# An antibody Fv against a bacterial plasmid stabilization protein

The binder covers a mostly helical surface of a bacterial plasmid stabilization protein, where hydrophobic and charged side chains lie close together.

Target: MLKIVRPDSYIKRELKFFKKHSELIDQYSKALKLLSINPHHRSLRLHAIKTKQCHSISINMQYRVLLTLRLMNDGKIVLIDIGNHDVYLN

Starting Fv: VH: QVQLVQSGAEVKKPGASVKVSCKGSGYNKIVVHIHWVRQAPGQRLEWIGEIDLFDSETKYNQKFKGRVTLTVDISASTAYMELSSLRSEDTAVYYCARNDVEIDSLIWGQGTLVTVSS VL: DVVMTQSPLSLPVTPGEPASISCRSSQSLVDDDGDIYLNWYLQKPGQSPQLLIYGASNRFSGVPDRFSGSGSGTDFTLKISRVEAEDVGVYYCMQGLEKPHTFGQGTKVEIK

A model of the two together, with the target as the first chain:
Amino acid sequence: MLKIVRPDSYIKRELKFFKKHSELIDQYSKALKLLSINPHHRSLRLHAIKTKQCHSISINMQYRVLLTLRLMNDGKIVLIDIGNHDVYLN
Amino acid sequence: QVQLVQSGAEVKKPGASVKVSCKGSGYNKIVVHIHWVRQAPGQRLEWIGEIDLFDSETKYNQKFKGRVTLTVDISASTAYMELSSLRSEDTAVYYCARNDVEIDSLIWGQGTLVTVSS
Amino acid sequence: DVVMTQSPLSLPVTPGEPASISCRSSQSLVDDDGDIYLNWYLQKPGQSPQLLIYGASNRFSGVPDRFSGSGSGTDFTLKISRVEAEDVGVYYCMQGLEKPHTFGQGTKVEIK
Repeated sequence: MLKIVRPDSYIKRELKFFKKHSELIDQYSKALKLLSINPHHRSLRLHAIKTKQCHSISINMQYRVLLTLRLMNDGKIVLIDIGNHDVYLN
Repeated sequence: QVQLVQSGAEVKKPGASVKVSCKGSGYNKIVVHIHWVRQAPGQRLEWIGEIDLFDSETKYNQKFKGRVTLTVDISASTAYMELSSLRSEDTAVYYCARNDVEIDSLIWGQGTLVTVSS
Repeated sequence: DVVMTQSPLSLPVTPGEPASISCRSSQSLVDDDGDIYLNWYLQKPGQSPQLLIYGASNRFSGVPDRFSGSGSGTDFTLKISRVEAEDVGVYYCMQGLEKPHTFGQGTKVEIK
């Protein structure tokens, strides 16, 4: 199982996001569990964001909720941000 | 149900350890942190630390460095605070609290009186 | 650590009169998104703290509208427009921006 690392900066974004979207917490939990097992699982829709040297996965396709992250060489997955489509455009 | 129910009062001698439990619901949900706060008689509230229910990562107030251990048993929906090397000044009411995701604030348990006396 | 300073520490009030409690922090409690990490709690005699105000100005569900919070940056105020007998207890401000989270000394409100 890969270790998911949530820096303090990400935890703040996580709390702010779920303050407005608490209904998505169960989908988020399932996505993180699957991410720790296989980040390339088809349902995550892993996508490289080469301009920012990171990746995104989909938490919710209908509302365009993405999670941005960095896959590390040591098998860690460092979470960067969570939000709607605008997260990786910045 | 979002209520937190703590274990009962404890009387301990100096040098001993105490382990306070905090039972709740929905501990298998992420985005939840369990905080621990104490209040000695006549003193202000003092944050001890928190445990992230996702990965069991802890953050501690450096005041308690080396004496406090926070743990959680997800399957039992119970968090624990263990304080070791007890001193008389550790006599206090110990609270657990969880964040409420929607309001970004704390919902508190009923408190556990720990008395340290010889 | 962020130092939280309340005044007054003791506040005797006549029922029906207003009350005001000040809380100051040693650093700003506003993050780069403009969110404010200042909460107010009431600890009634023999009870655990209960949330009154979060984010400096938002009343928690079920809290009477005679309670209001204001302020930003480092200077915050809790007001009770007409104090009732059930409002007695110790009021605390708390900052949630930096760890360790810290509390003010408390303001004991009592009926004179």

All structures and outcomes here are computed predictions, and none has been confirmed by experiment. Numbering is sequential along each chain. Binder residues are marked VH or VL, and unmarked residues belong to the target.

## Trial 1

Q: What happens on changing VH aspartate 55 to tyrosine, VH glutamate 57 to alanine and VH asparagine 99 to aspartate?

A: Predicted binding is far weaker than for the start, which remains the running best. VH Asp55 only grazes Arg6, VH Asn99 grazes Leu15, and VH Glu57 has no steady partner. The variant cannot be placed reliably, and these sparse contacts do not explain why.

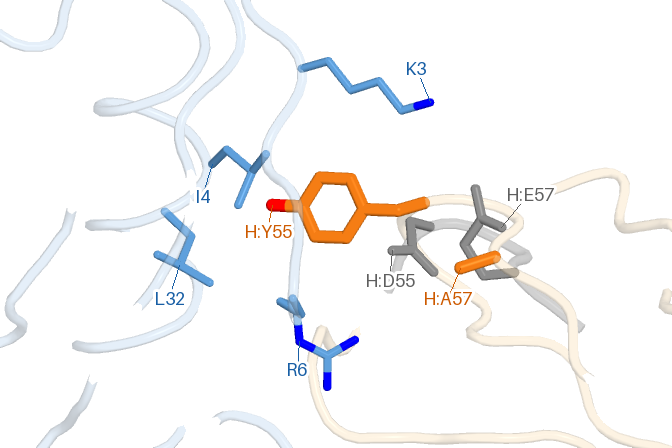
VH aspartate 55 to tyrosine and VH glutamate 57 to alanine near Ile4, Arg6 and Leu32, with old side chains gray, new ones orange and target residues blue. Dashes in these pictures mark polar contacts in a single prediction; the discussion ignores those that don't recur across predictions.

## Trial 2

Q: What about VH glutamate 102 to alanine with VL histidine 101 to leucine?

A: Predicted affinity is about the same, and neither change is kept. In CDR-H3, VH Ala102 gives up a hydrogen bond to Ser22 and just brushes Lys19, suggesting that the bond is dispensable. VL position 101 makes no steady contact either way.

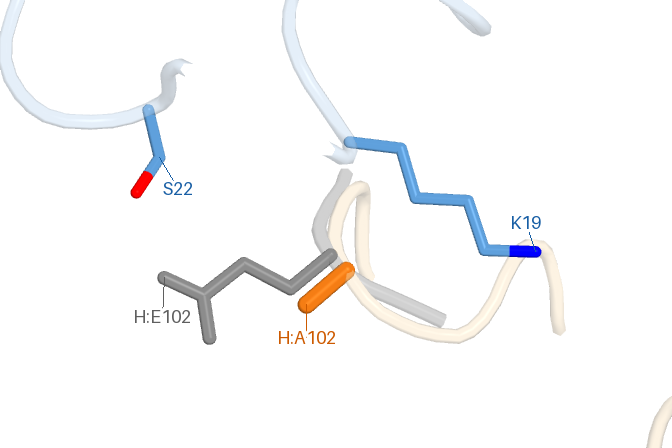
VH glutamate 102 to alanine beside Lys19 and Ser22.

## Trial 3

Q: How does CDR-H2 respond to VH aspartate 52 to glutamine and VH glutamate 57 to lysine?

A: Predicted affinity increases, making this the running best. VH Gln52 trades a salt bridge with Arg6 for packing against Ile11. VH Lys57 forms a salt bridge with Asp8 and a hydrogen bond to the Arg6 backbone, while VH His33 gains contact with Leu15. A positive charge plausibly suits Asp8, though the changes are not tested separately.

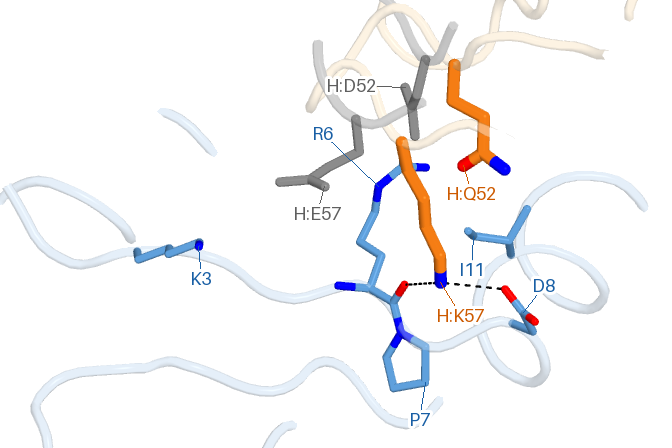
VH aspartate 52 to glutamine and VH glutamate 57 to lysine near Arg6, Asp8 and Ile11.

## Trial 4

Q: What follows from VH phenylalanine 54 to isoleucine, VH glutamate 102 to aspartate and VL aspartate 31 to tyrosine?

A: A large predicted loss, with no dependable model of the complex. In the running best, VH Phe54 rests against Ile4, Arg6 and Leu32, VH Glu102 bonds to Ser22, and VL Asp31 pairs with Lys16. Losing the broad ring or the charge pair could be responsible.

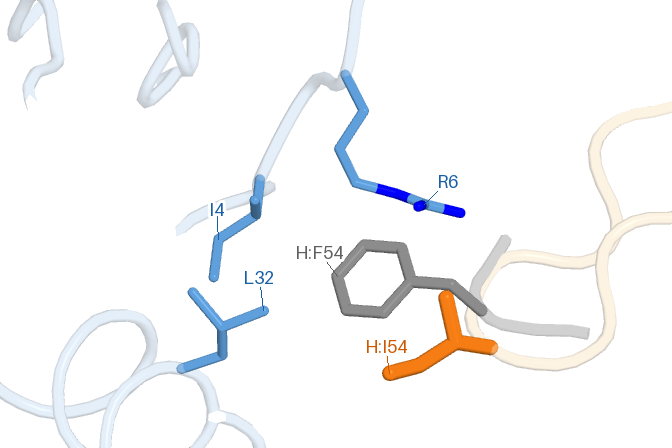
VH phenylalanine 54 to isoleucine, overlaid on the earlier pose, near Ile4, Arg6 and Leu32.

## Trial 5

Q: How do VH phenylalanine 54 to arginine, VH glutamate 102 to glutamine and VL aspartate 35 to tryptophan fare?

A: Predicted binding is much weaker, and the binder's placement is uncertain. Arginine would put positive charge beside Arg6, and tryptophan cannot keep the VL Asp35 salt bridge to Lys16. Glutamine, which could still bond to Ser22, seems the mildest change.

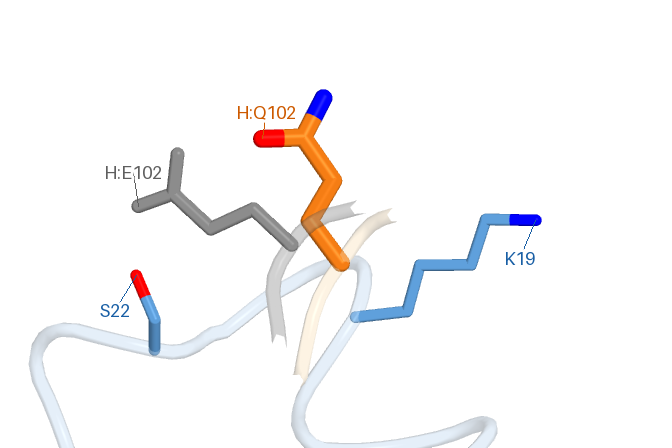
VH glutamate 102 to glutamine, overlaid on the earlier pose, near Lys19 and Ser22.

## Trial 6

Q: What comes of VH isoleucine 30 to valine, VH glutamate 102 to lysine and VH isoleucine 103 to threonine?

A: The predicted effect is positive, and all three carry forward. In CDR-H1, VH Val30 keeps the packing against Tyr28 and Ser29, adds Leu32, and hydrogen bonds to Ser29 through its backbone. The smaller side chain may let the loop settle closer. VH Lys102 touches Ser22 without the former hydrogen bond, and VH Thr103 loses a faint contact with Lys19.

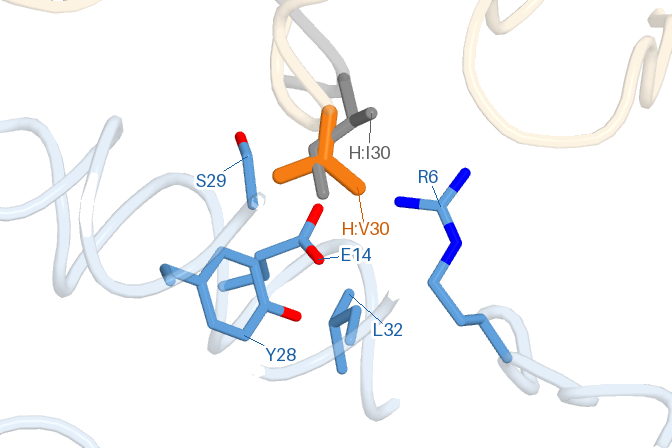
VH isoleucine 30 to valine near Tyr28, Ser29 and Leu32.

## Trial 7

Q: What is the effect of VH valine 30 to methionine, VH lysine 57 to asparagine and VH lysine 102 to histidine?

A: Predicted affinity decreases. The longer VH Met30 loses Tyr28 and the bond to Ser29. Neutral VH Asn57 gives up Arg6, Ile11 and the Asp8 salt bridge, and VH His102 leaves Ser22. VH Lys29 also parts from Ile25 and Asp26, so the cost may be shared across loops.

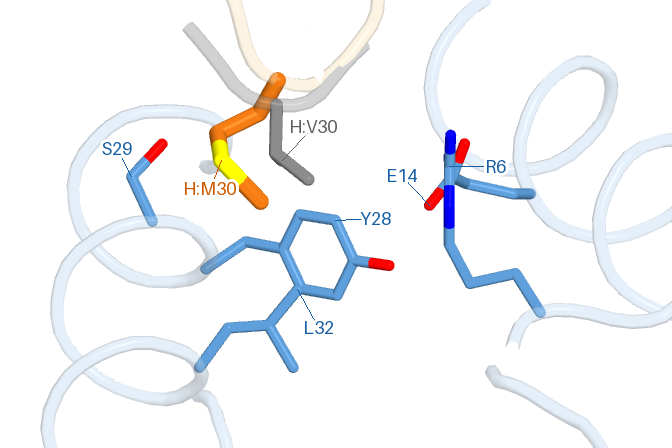
VH valine 30 to methionine near Tyr28, Ser29 and Leu32.

## Trial 8

Q: Where do VH histidine 33 to phenylalanine, VH glutamine 52 to aspartate and VH lysine 102 to asparagine lead?

A: To a predicted gain and a new running best. VH position 33 shifts its packing from Leu15 to Ile11, VH Asp52 restores its salt bridge to Arg6, and VH Asn102 hydrogen bonds to Ser22. Together these apparently outweigh the lost contacts of VH Lys29 with Ile25, and of VH Asp55 and VH Lys57 with Arg6.

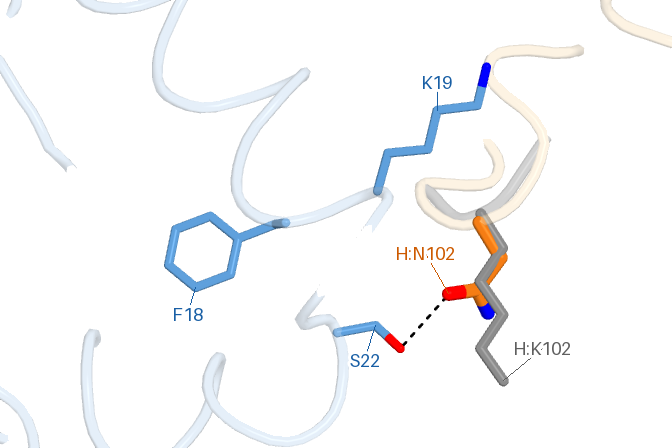
VH lysine 102 to asparagine near Phe18, Lys19 and Ser22.

## Trial 9

Q: What about VH lysine 29 to asparagine, VH phenylalanine 54 to aspartate and VL aspartate 35 to tryptophan?

A: This set is expected to reduce affinity greatly, and it yields no trustworthy pose. It removes the charges that pair with Asp26 and Lys16, and would put a carboxylate against hydrophobic Ile4 and Leu32. Any of these could contribute.

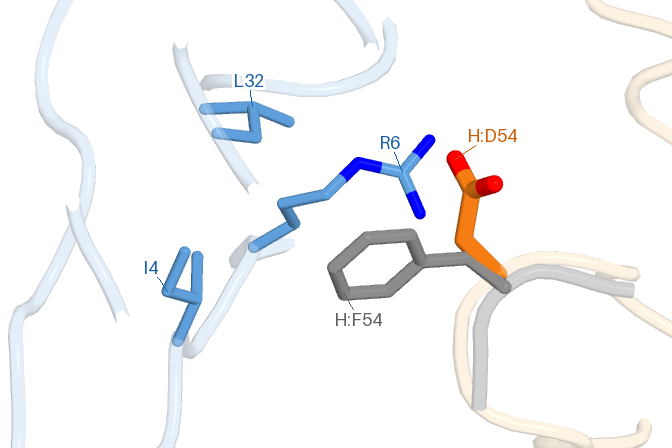
VH phenylalanine 54 to aspartate, overlaid on the earlier pose, near Ile4, Arg6 and Leu32.

## Trial 10

Q: How does CDR-L1 respond to VL aspartate 33 to tryptophan and VL aspartate 35 to glutamine?

A: Predicted affinity decreases sharply. VL Trp33 merely lies against Lys16, where aspartate bridges to both Arg13 and Lys16. VL Gln35 and the unchanged VL Asp31 also lose their bridges to Lys16. A new one from VH Asp104 to Lys19 apparently cannot replace this acidic cluster.

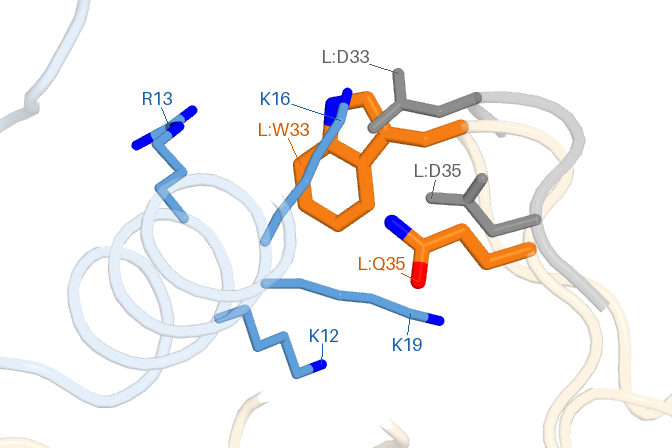
VL aspartate 33 to tryptophan and VL aspartate 35 to glutamine near Arg13, Lys16 and Lys19.

## Trial 11

Q: What results from VH valine 30 to asparagine, VH aspartate 52 to tryptophan and VL aspartate 33 to tryptophan?

A: The predicted effect is strongly negative, and no clear binding arrangement emerges. Bulky neutral rings replace the acids paired with Arg6, Arg13 and Lys16, while a polar amide probably suits Tyr28 less well than valine does.

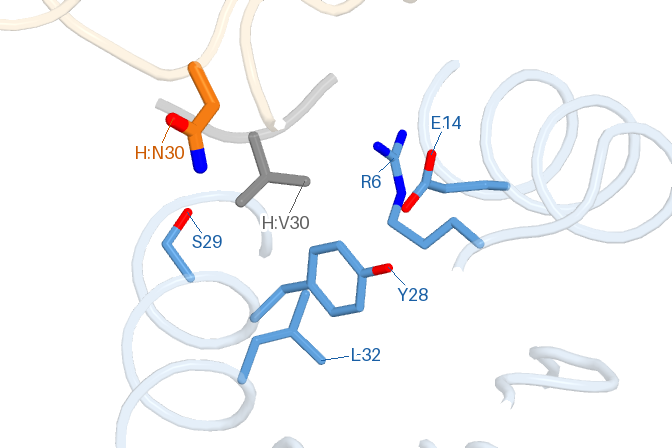
VH valine 30 to asparagine, overlaid on the earlier pose, near Tyr28, Ser29 and Leu32.

## Trial 12

Q: What happens with VH threonine 103 to isoleucine and VL tyrosine 37 to alanine?

A: Predicted binding is weaker. These positions lose only glancing contacts, with Lys19 and Lys16 respectively, while VH Phe33 gains packing against Leu15 and VL Asp33 against Lys16. The contacts leave the loss unexplained.

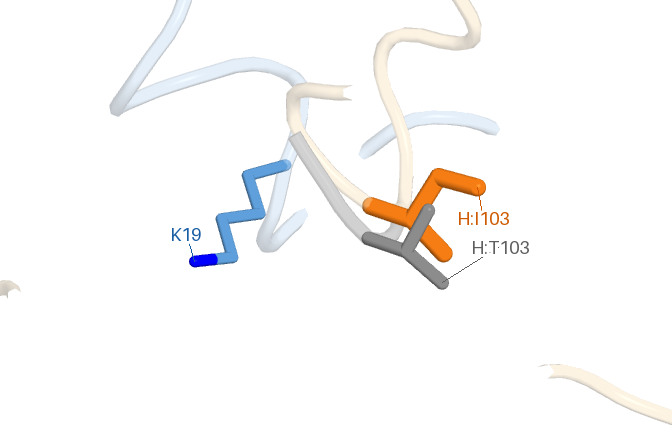
VH threonine 103 to isoleucine near Lys19.

## Trial 13

Q: How do VH aspartate 52 to tyrosine and VH lysine 59 to asparagine fare?

A: They bring a large predicted loss. VH Tyr52 leans on Ile11 instead of pairing with Arg6, and VH Asn59 loses the salt bridge to Asp8. Arg6 finds other partners in VH Asp55 and the VH Val30 backbone, but these seem not to compensate.

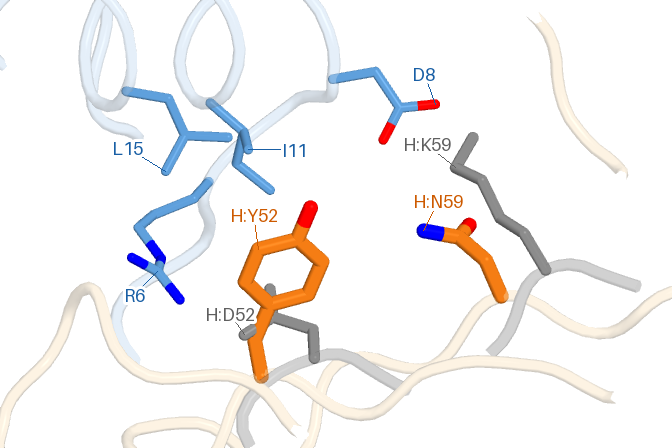
VH aspartate 52 to tyrosine and VH lysine 59 to asparagine near Arg6, Asp8 and Ile11.

## Trial 14

Q: What about VH aspartate 52 to phenylalanine with VH lysine 59 to aspartate?

A: Predicted binding is far weaker. VH Phe52 contacts Arg6 and Ile11 without a salt bridge, and VH Asp59 faces Asp8 with a like charge. Since trial 3 tolerates glutamine at VH 52, aromatic bulk or the missing VH Lys59 may matter more than the lost Arg6 bridge.

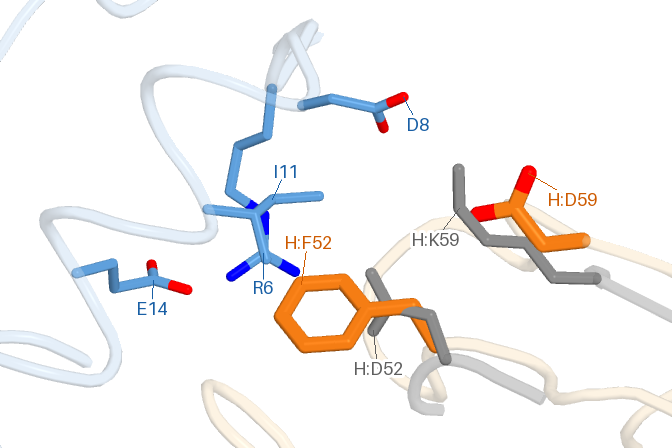
VH aspartate 52 to phenylalanine and VH lysine 59 to aspartate near Arg6, Asp8 and Ile11.

## Trial 15

Q: What follows from VH valine 30 to glutamate and VL aspartate 31 to leucine?

A: Predicted affinity decreases steeply. VH Glu30 leaves Tyr28 and Ser29 and only skims Ile25, perhaps because its charge is costly to bury. VL Leu31 exchanges the Lys16 salt bridge for packing against Lys12.

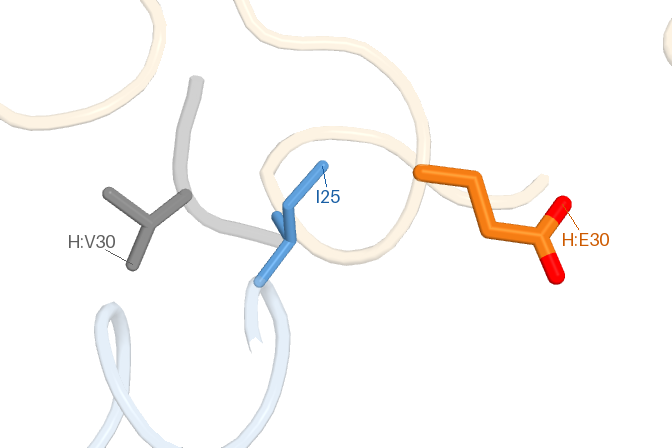
VH valine 30 to glutamate near Ile25, with the old binder overlaid on the new pose.

## Trial 16

Q: What comes of VH valine 101 to asparagine and VL aspartate 35 to glutamate?

A: Predicted affinity is essentially unchanged, so the running best stays. VH Asn101 keeps Ile25 and loses Phe18, but adds a hydrogen bond between its backbone and that of Lys19. VL Glu35 still touches Lys16 and moves its salt bridge to Lys19. The exchanges appear to balance.

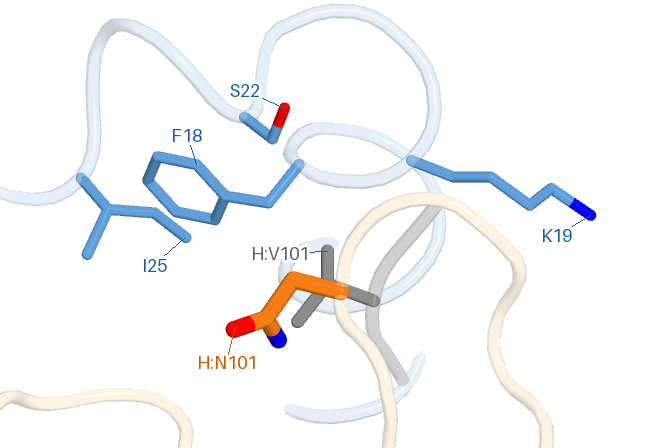
VH valine 101 to asparagine near Phe18, Lys19 and Ile25.

## What this target wants from a binder

The best design is that of trial 8, with predicted binding far stronger than the start. It differs by VH Val30, VH Phe33, VH Lys57, VH Asn102 and VH Thr103.

Final Fv: VH: QVQLVQSGAEVKKPGASVKVSCKGSGYNKVVVFIHWVRQAPGQRLEWIGEIDLFDSKTKYNQKFKGRVTLTVDISASTAYMELSSLRSEDTAVYYCARNDVNTDSLIWGQGTLVTVSS VL: DVVMTQSPLSLPVTPGEPASISCRSSQSLVDDDGDIYLNWYLQKPGQSPQLLIYGASNRFSGVPDRFSGSGSGTDFTLKISRVEAEDVGVYYCMQGLEKPHTFGQGTKVEIK

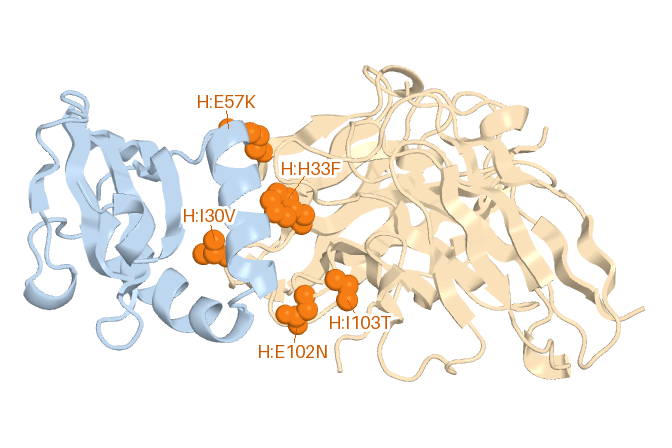
The final complex, with the target pale blue, the binder pale orange and side chains that differ from the start as orange spheres.

The predictions favor a hydrophobic center: compact VH Val30 against Tyr28 and Ser29, VH Val31 against Phe18 and Tyr28, VH Phe33 on Ile11, and VH Phe54 across Ile4, Arg6 and Leu32. Around it they favor complementary charges, with acids at VL 31, 33 and 35 facing the Arg13 and Lys16 patch, VH Asp52 at Arg6, lysines at VH 57 and 59 near Asp8, and VH Lys29 at Asp26. VH 101 and 102 appear more tolerant.

Because the changes come in groups, each preference is an inference. With that caution, the predictions argue against stripping acids from CDR-L1, replacing VH Phe54 or VH Lys59, putting aromatic rings at VH 52, or placing long or polar side chains at VH 30.